# Interface edits in a minibinder against bacterial glycine–tRNA ligase

The starting design was a 75-residue minibinder modelled with its strands, loops and second helix against bacterial glycine–tRNA ligase. All structures and changes in binding were computed, not measured.

Target sequence: MAFLIDAYYEEEVKGEKRAVLKFHPRLAPIKAAIFPLVNKDGMPEIAKNIEADLRKSLKVFYDDKGAVGRRYRRQDEAGTPYCITVDTQTIEDKTVTVRERDTMEQERIAIDRLTGYLLNKLHNV

Starting design: MEKYYVLQEGLIFVIIAIDETKPGEKSLAKIDSPNLERPIYPKYNINSVEELKAKFPKFKVLEIDKEEFEDQMKD

A model of the two together, with the target as the first chain:
């Protein structure tokens, strides 16, 4: 039973096209976008604090409107190379996800290491 | 009374409304991901948070209010 459900949603995700603008990351107008998963439990406040800190070093964009998946797609269409999500685990351990546009993969990064991580990624692309 | 949830596993997001007082009725649900050009709107019959967790055992489940549900279901 669980196998059919897992196979269903995996196939739907893998089989769909994406609208992506593939700016070289150092040339993208916005380097990273930051999203709270939901607009509760302090997640927007954490996300806005991350935005304020990153803005010292990078052009960034905060978005808390609409479905999270649509927020990601809007940034892919704008050529933003990194999307950051504040979620329930962030509240527990002060880590966030960082999704890389081109690979579609994500890593979980401590908030206090996030600026260094992003600057390093942008330098080495 | 309806309850509203966001579920997450990696880059897969499920937004769903559940009414425990109406067994047998289809749940209003959306599956979305950055990997999708458009969301998928499945026809689930899920009548409790326990059934929801059983169907999506790897997902984190977060209850949301109606206003946020309506916002997440738009566009």
């Amino acid at each position: 039973m669980a196998f059919l459900i897992d196979a269903y949603y995996e196939e739907e995700v893998k089989g769909e096209k994406r609208a992506v603008l593939k700016f070289h990351p150092r040339l993208a107008p916005i380097k990273a976008a930051i999203f709270p998963l939901v607009n509760k439990d302090g997640m927007p406040e954490i996300a806005k604090n991350i935005e304020a800190d990153l803005r010292k070093s990078l052009k960034v964009f905060y978005d808390d409107k609409g479905a999270v998946g649509r927020r990601y797609r809007r940034q892919d269409e704008a050529g933003t190379p990194y999307c950051i999500t504040v979620d329930t685990q962030t509240i527990e351990d002060k880590t966030v996800t960082v999704r890389e546009r081109d690979t579609m993969e994500q890593e979980r990064i401590a908030i206090d290491r996030l600026t260094g991580y992003l600057l390093n990624k942008l330098h080495n692309v | 009374m309806e309850k509203y949830y966001v579920l997450q596993e990696g880059l897969i997001f499920v937004i769903i409304a559940i009414d425990e007082t109406k067994p047998g009725e289809k749940s209003l649900a959306k599956i979305d991901s950055p990997n999708l050009e458009r969301p998928i709107y499945p026809k689930y019959n899920i009548n409790s948070v326990e059934e929801l967790k059983a169907k999506f055992p790897k997902f984190k489940v977060l209850e949301i209010d109606k206003e946020e549900f309506e916002d997440q279901m738009k566009d």

Binder Val6, Leu62, Ile64 and Glu68 gathered around target Val38, while binder Gln72 hydrogen-bonded to the backbone of target Leu37 and Val68. Binder Leu11, Phe13 and Pro34 lay against target Tyr72, and binder Asp32 formed a salt bridge with target Arg73. Each mutant was made from, and compared with, the working design, meaning the best binder sequence so far.

## Helix 2 and the loop before strand 2

Changing leucine 11 to asparagine, proline 39 to leucine and glutamate 68 to tryptophan was predicted to impair binding greatly. Binder Asn11 lost the leucine's packing against target Tyr72 and Arg99. In helix 2, Trp68 still met target Val38 and Asn39 but lacked the hydrogen bond to the latter's backbone, and binder Leu39 found no lasting partner. Either loss could have mattered.

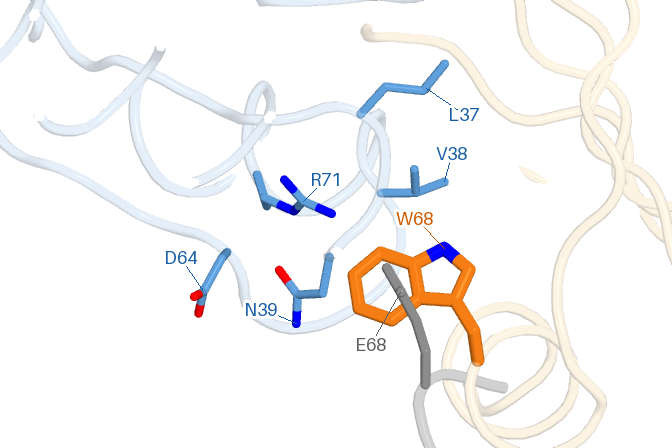
Glutamate 68 to tryptophan near target Val38 and Asn39, with the old side chain gray, the new one orange and target residues blue. Here and below, any dashes link polar atoms that lie close in one sampled model; the text follows the consensus of the predictions, so the two can differ.

Glutamine 72 to leucine, alone, was far inferior by the score. The hydrogen bonds to the backbone of target Leu37 and Val68 disappeared, and the binder shifted. Leucine has no side-chain amide, so it probably left those polar backbone groups unsatisfied.

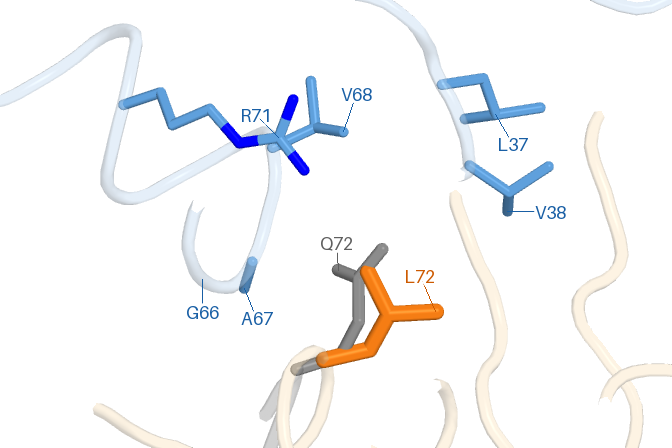
Glutamine 72 to leucine beside target Leu37, Ala67 and Val68.

A mutant combining leucine 11 to proline, glutamate 37 to lysine, isoleucine 40 to arginine and phenylalanine 59 to leucine was less likely to bind, by the model. Binder Lys37 removed a like-charge pairing with target Glu16, Arg40 formed a salt bridge to that glutamate, and Leu59 reached target Tyr8. These gains were perhaps outweighed as binder Pro11 lost target Tyr72 and binder Ser33 lost its backbone bond to target Arg73.

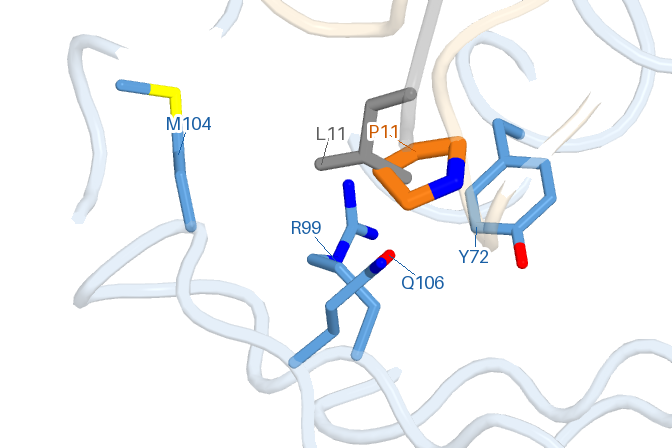
Leucine 11 to proline with target Tyr72, Arg99 and Gln106.

Predicted binding fell sharply with tyrosine 44 to isoleucine, lysine 55 to methionine, glutamine 72 to leucine and aspartate 75 to tyrosine. The binder could not be placed reliably, so no new contacts could be read. Losing binder Gln72 was a plausible cause, since the other replaced residues had made little or no contact.

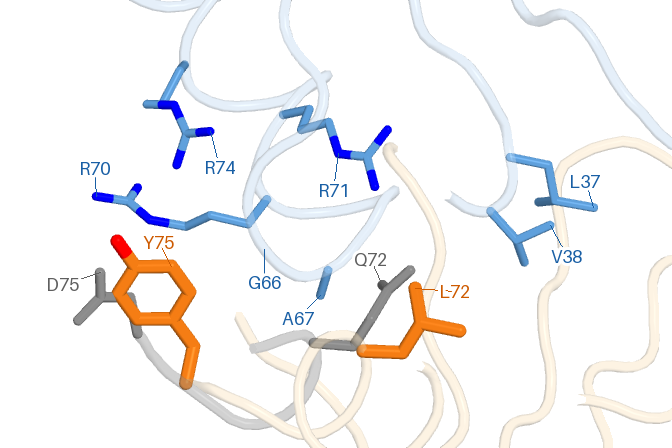
Glutamine 72 to leucine and aspartate 75 to tyrosine with target Leu37, Ala67 and Arg70.

## Strand 3 and its surroundings

Serine 33 to aspartate was superior by the score and entered the working design. This strand 3 position kept its backbone hydrogen bond to target Arg73, while binder Asn35 gained bonds to target Arg99 and the backbone of target Met104. A negative charge near the arginine may have helped settle the adjoining loop, although no new salt bridge appeared.

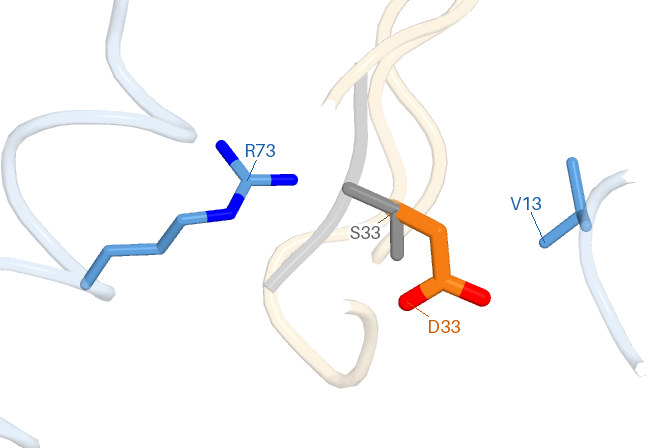
Serine 33 to aspartate near target Val13 and Arg73.

Proline 34 to glutamine was predicted to impair binding. The glutamine preserved packing against target Gly69 and Tyr72 and added a bond to the glycine's backbone, but binder Asn35 lost its hold on target Arg99 and Met104. In this setting, the rigid proline may have helped position its neighbour.

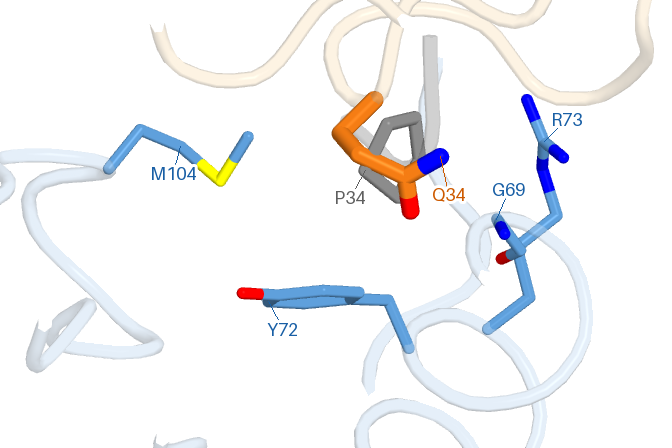
Proline 34 to glutamine with target Gly69, Tyr72 and Met104.

Changing aspartate 33 to glutamine made binding less likely, by the model. The backbone bond to target Arg73 gave way to a glancing contact, and binder Phe13 left target Tyr72. The result was consistent with a preference for a short, acidic side chain here.

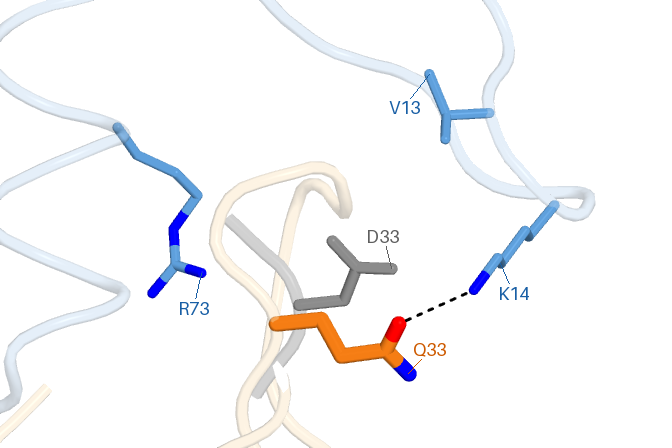
Aspartate 33 to glutamine near target Val13, Lys14 and Arg73.

Together, isoleucine 31 to lysine, tyrosine 44 to serine and aspartate 75 to alanine left the score essentially unchanged and were not retained. Binder positions 31 and 44 had no persistent contact before or after. Position 75 bonded to target Arg70 through its backbone, which alanine could equally supply.

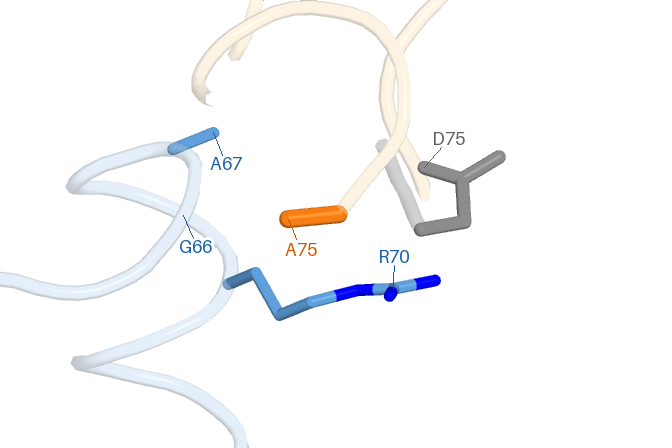
Aspartate 75 to alanine beside target Gly66, Ala67 and Arg70.

The mutant carrying aspartate 32 to glutamate, arginine 38 to aspartate and glutamine 72 to valine was markedly inferior by the score. Binder Glu32 kept the salt bridge to target Arg73, but charge reversal at binder position 38 removed one to target Glu16. Binder Val72 rested against target Gly66 and Ala67 without replacing the glutamine's hydrogen bonds. Both polar losses probably contributed.

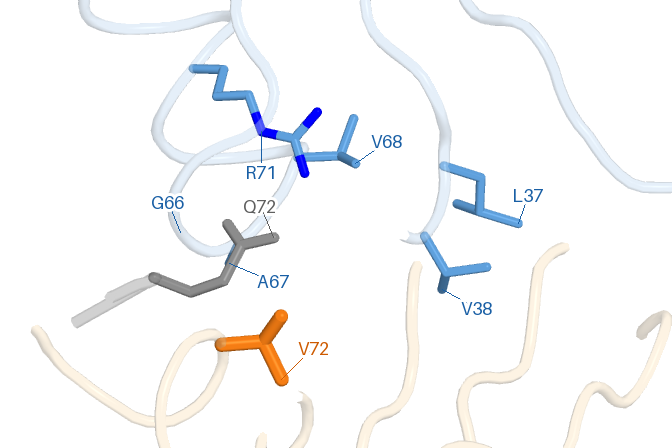
Glutamine 72 to valine with target Leu37, Gly66, Ala67 and Val68.

Leucine 11 to methionine had no clear effect on predicted binding, and leucine stayed. Both side chains lay against target Tyr72, Arg99 and Gln106, as might be expected of hydrophobic residues of similar size.

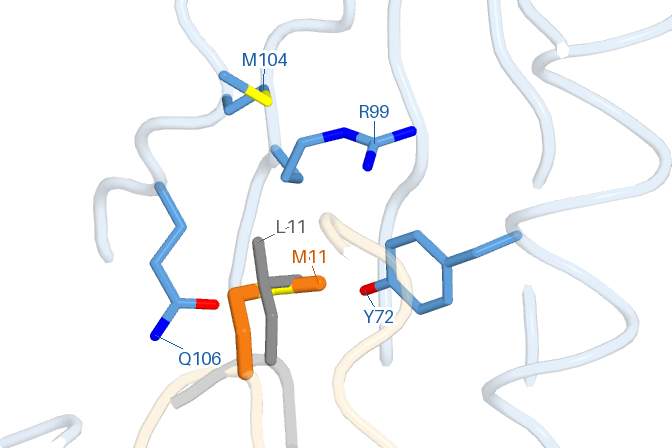
Leucine 11 to methionine near target Tyr72, Arg99 and Gln106.

## The loop between strands 3 and 4

With asparagine 35 to aspartate, glutamate 37 to tyrosine, lysine 55 to tyrosine and aspartate 71 to leucine, the design was much less likely to bind, by the model. Binder Asp35 formed a salt bridge with target Arg99, but sat near the like charge of target Asp76 and lost the bond to the target Met104 backbone. Binder Leu71 gave up a hydrogen bond to target Gly66. Packing by the tyrosines, against target Glu16, Met1 and Ile5, apparently did not compensate.

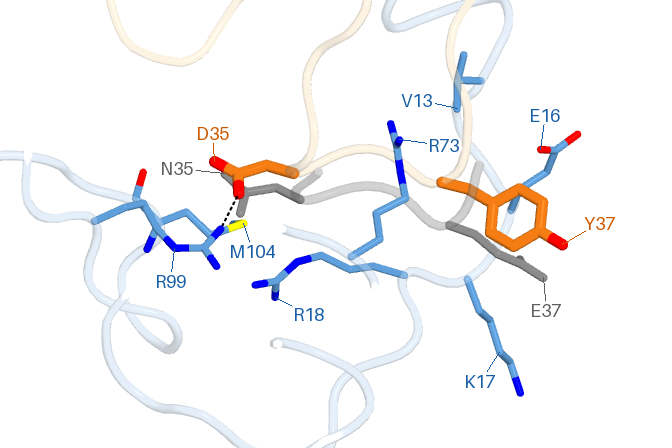
Glutamate 37 to tyrosine and asparagine 35 to aspartate with target Glu16, Arg99 and Met104.

Leucine 36 to phenylalanine, glutamate 37 to proline and asparagine 45 to aspartate were jointly predicted to improve binding, and all were carried forward. Binder Phe36 extended the leucine's contact with target Val13 to target Tyr9 and Glu10. Binder Pro37 lay against target Val13, Glu16 and Lys17 without the former charge repulsion. Both kept their backbone bonds to target Arg73, while binder Asp45 stayed off the interface. Broader packing and a stiffer, less acidic loop may have helped, but the edits were not tested separately.

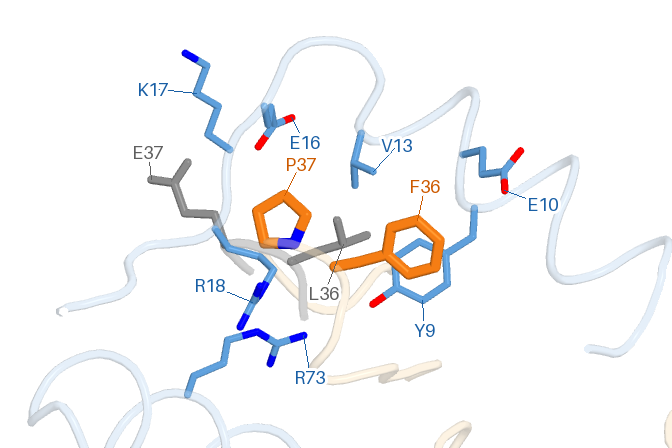
Leucine 36 to phenylalanine and glutamate 37 to proline near target Tyr9, Val13, Glu16 and Arg73.

Combining phenylalanine 13 to isoleucine, arginine 38 to lysine, isoleucine 40 to alanine and glutamine 72 to leucine gave an inferior score. Binder Ile13 only grazed the target where the ring had covered target Leu37, Val68 and Tyr72, and binder Ala40 no longer reached target Tyr8 and Tyr9. Binder Lys38 kept the salt bridge to target Glu16, but positions 38 and 72 both lost hydrogen bonds. The cost was probably shared.

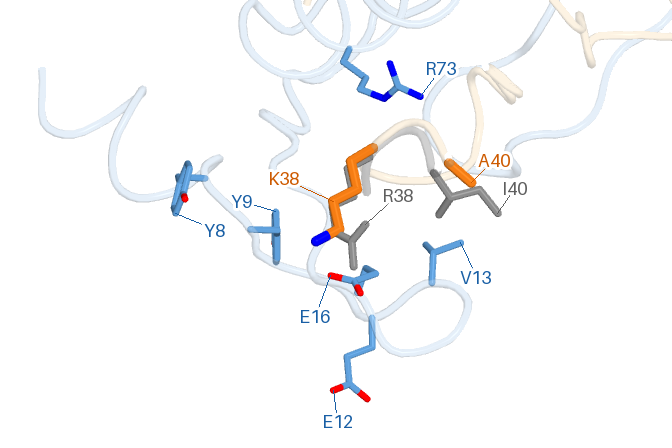
Arginine 38 to lysine and isoleucine 40 to alanine with target Tyr8, Tyr9 and Glu16.

Aspartate 32 to serine, asparagine 35 to aspartate, arginine 38 to histidine and glutamine 72 to serine were together predicted to impair binding severely. No dependable arrangement of the complex emerged. The original residues had made polar links to target Arg73, Arg99, Glu16 and Leu37, respectively, so several anchors may have failed at once.

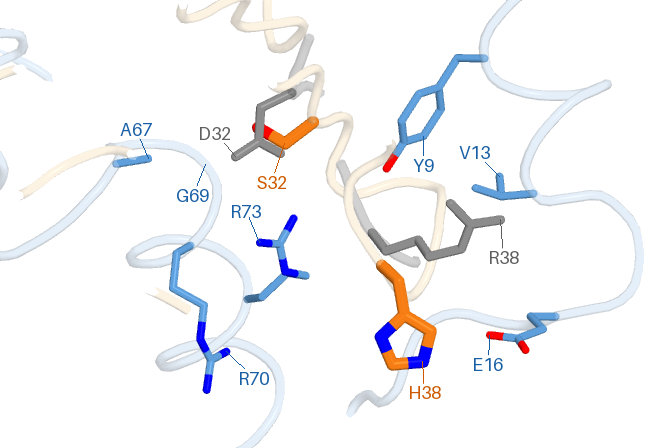
Arginine 38 to histidine and aspartate 32 to serine with target Glu16, Gly69 and Arg73.

Proline 34 to glutamine, now made in the working design containing Phe36 and Pro37, was again inferior by the score. The glutamine kept contact with target Tyr72 and bonded to the backbone of target Gly69. Elsewhere, binder Gln8 lost target Asp87 and binder Ile31 lost target Tyr9, which may have offset the local gain.

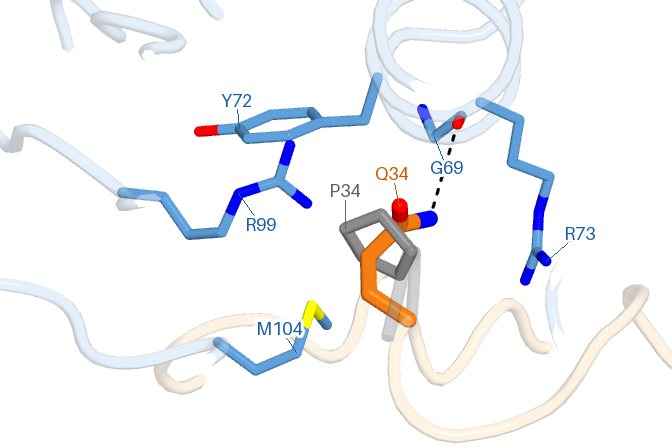
Proline 34 to glutamine beside target Gly69, Tyr72 and Arg73.

When proline 34 to glutamine came with leucine 11 to proline, phenylalanine 13 to valine and proline 42 to lysine, the mutant was more likely to bind, by the model, and became the working design. Binder Gln34 stayed against target Tyr72 but now hydrogen-bonded to target Gln106. Binder Pro11 and Val13 kept only faint contacts, and Lys42 lost the proline's contact with target Tyr8. Smaller residues at binder positions 11 and 13 may have made room for the glutamine, although the contacts did not fully explain the gain.

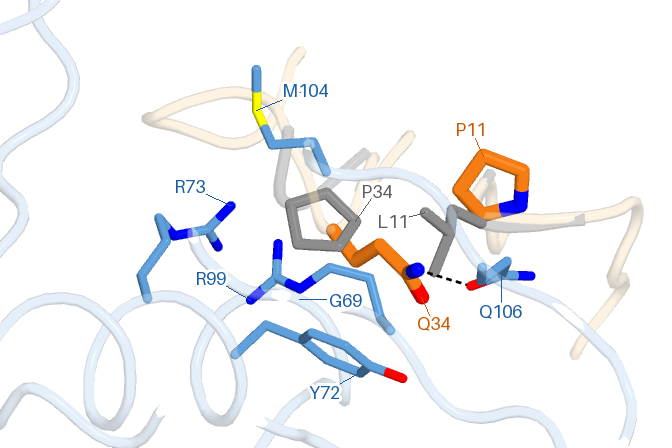
Proline 34 to glutamine and leucine 11 to proline near target Tyr72, Arg99 and Gln106.

## Strands 1 and 5 and the flanking contacts

The score was far inferior after glutamine 8 to arginine, aspartate 32 to lysine and glutamate 63 to arginine. Binder Arg8 gained a salt bridge to target Asp87 but approached the positive target Arg108. Binder Lys32 lost the salt bridge to target Arg73, position 63 lost its backbone bond to target Lys40, and the binder moved. Poorly matched charges were a likely cause.

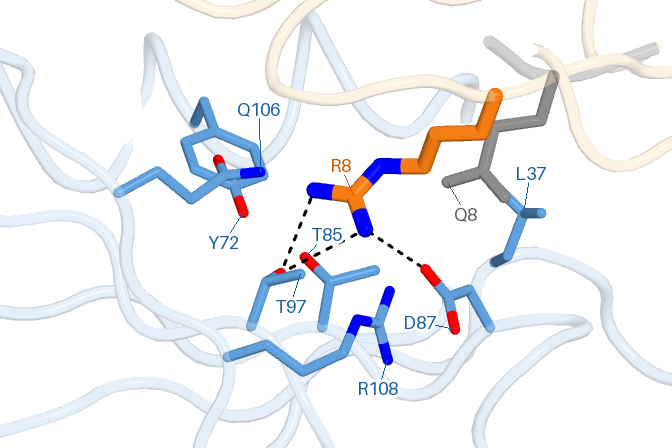
Glutamine 8 to arginine with target Leu37, Asp87, Thr97 and Arg108.

Valine 6 to proline, leucine 62 to valine, isoleucine 64 to threonine and glutamine 72 to serine made binding much less likely, by the model. The mutant's placement was uncertain. Besides removing the binder's Gln72 amide, the edits altered the hydrophobic group around target Val38, and proline may have disturbed strand 1.

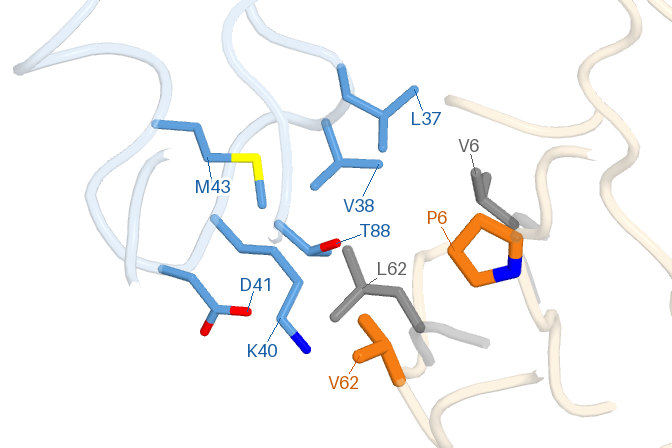
Leucine 62 to valine and valine 6 to proline, overlaid on the earlier design's pose, with target Leu37, Val38 and Thr88.

For glutamine 34 to proline, proline 37 to lysine, leucine 62 to isoleucine and glutamine 72 to leucine, a large impairment of binding was predicted. Binder Lys37 and Ile62 preserved most earlier contacts. However, binder Pro34 could not bond to target Gln106, nor binder Leu72 to the target Leu37 backbone, and these losses offered the simplest explanation.

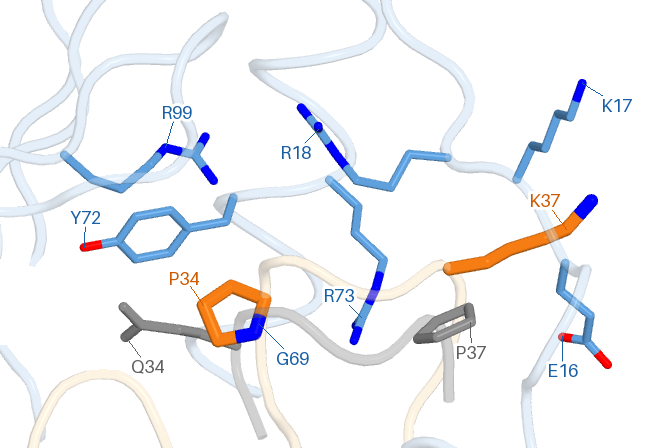
Proline 37 to lysine and glutamine 34 to proline near target Glu16, Lys17, Tyr72 and Arg73.

## The interface as a whole

The best design overall was far superior to the start by the score. It carried Pro11, Val13, Asp33, Gln34, Phe36, Pro37, Lys42 and Asp45.

Final design: MEKYYVLQEGPIVVIIAIDETKPGEKSLAKIDDQNFPRPIYKKYDINSVEELKAKFPKFKVLEIDKEEFEDQMKD

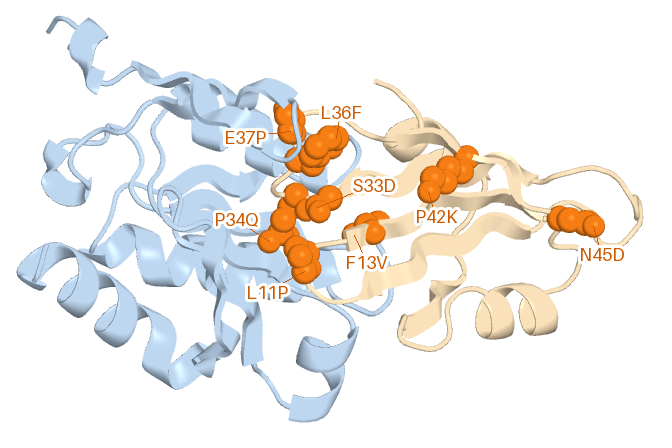
The whole final complex, with the target pale blue, the binder pale orange and side chains that differ from the start as orange spheres.

The predictions favored glutamine at binder position 72, where its amide could bond to the target backbone at Leu37. Every mutant with leucine, valine or serine there was inferior, although only leucine was tested alone. Nearby, the favored designs kept hydrophobic binder Val6, Leu62 and Ile64 around target Val38, and polar binder Glu68 and Asp71 against the target backbone.

Around target Arg73, the predictions favored aspartates at binder positions 32 and 33, with backbone bonds from positions 33, 36 and 37. The preferred binder loop offered neutral Asn35 to target Arg99 and Met104, aromatic Phe36 and rigid Pro37 to the target stretch from Val13 to Arg18, and positive Arg38 to target Glu16. Most of these preferences rested on combined edits. Binder Gln34 was favored only in a combination that included smaller residues at positions 11 and 13, so bulky side chains there were not indispensable.

The predictions argued against exchanging hydrogen-bonding side chains in helix 2 for hydrophobic ones, reversing the charge at binder position 32 or 38, placing an acid at position 35, or thinning the hydrophobic cover over target Val38. A new hydrogen bond or salt bridge often failed to improve modelled binding when established contacts were lost with it.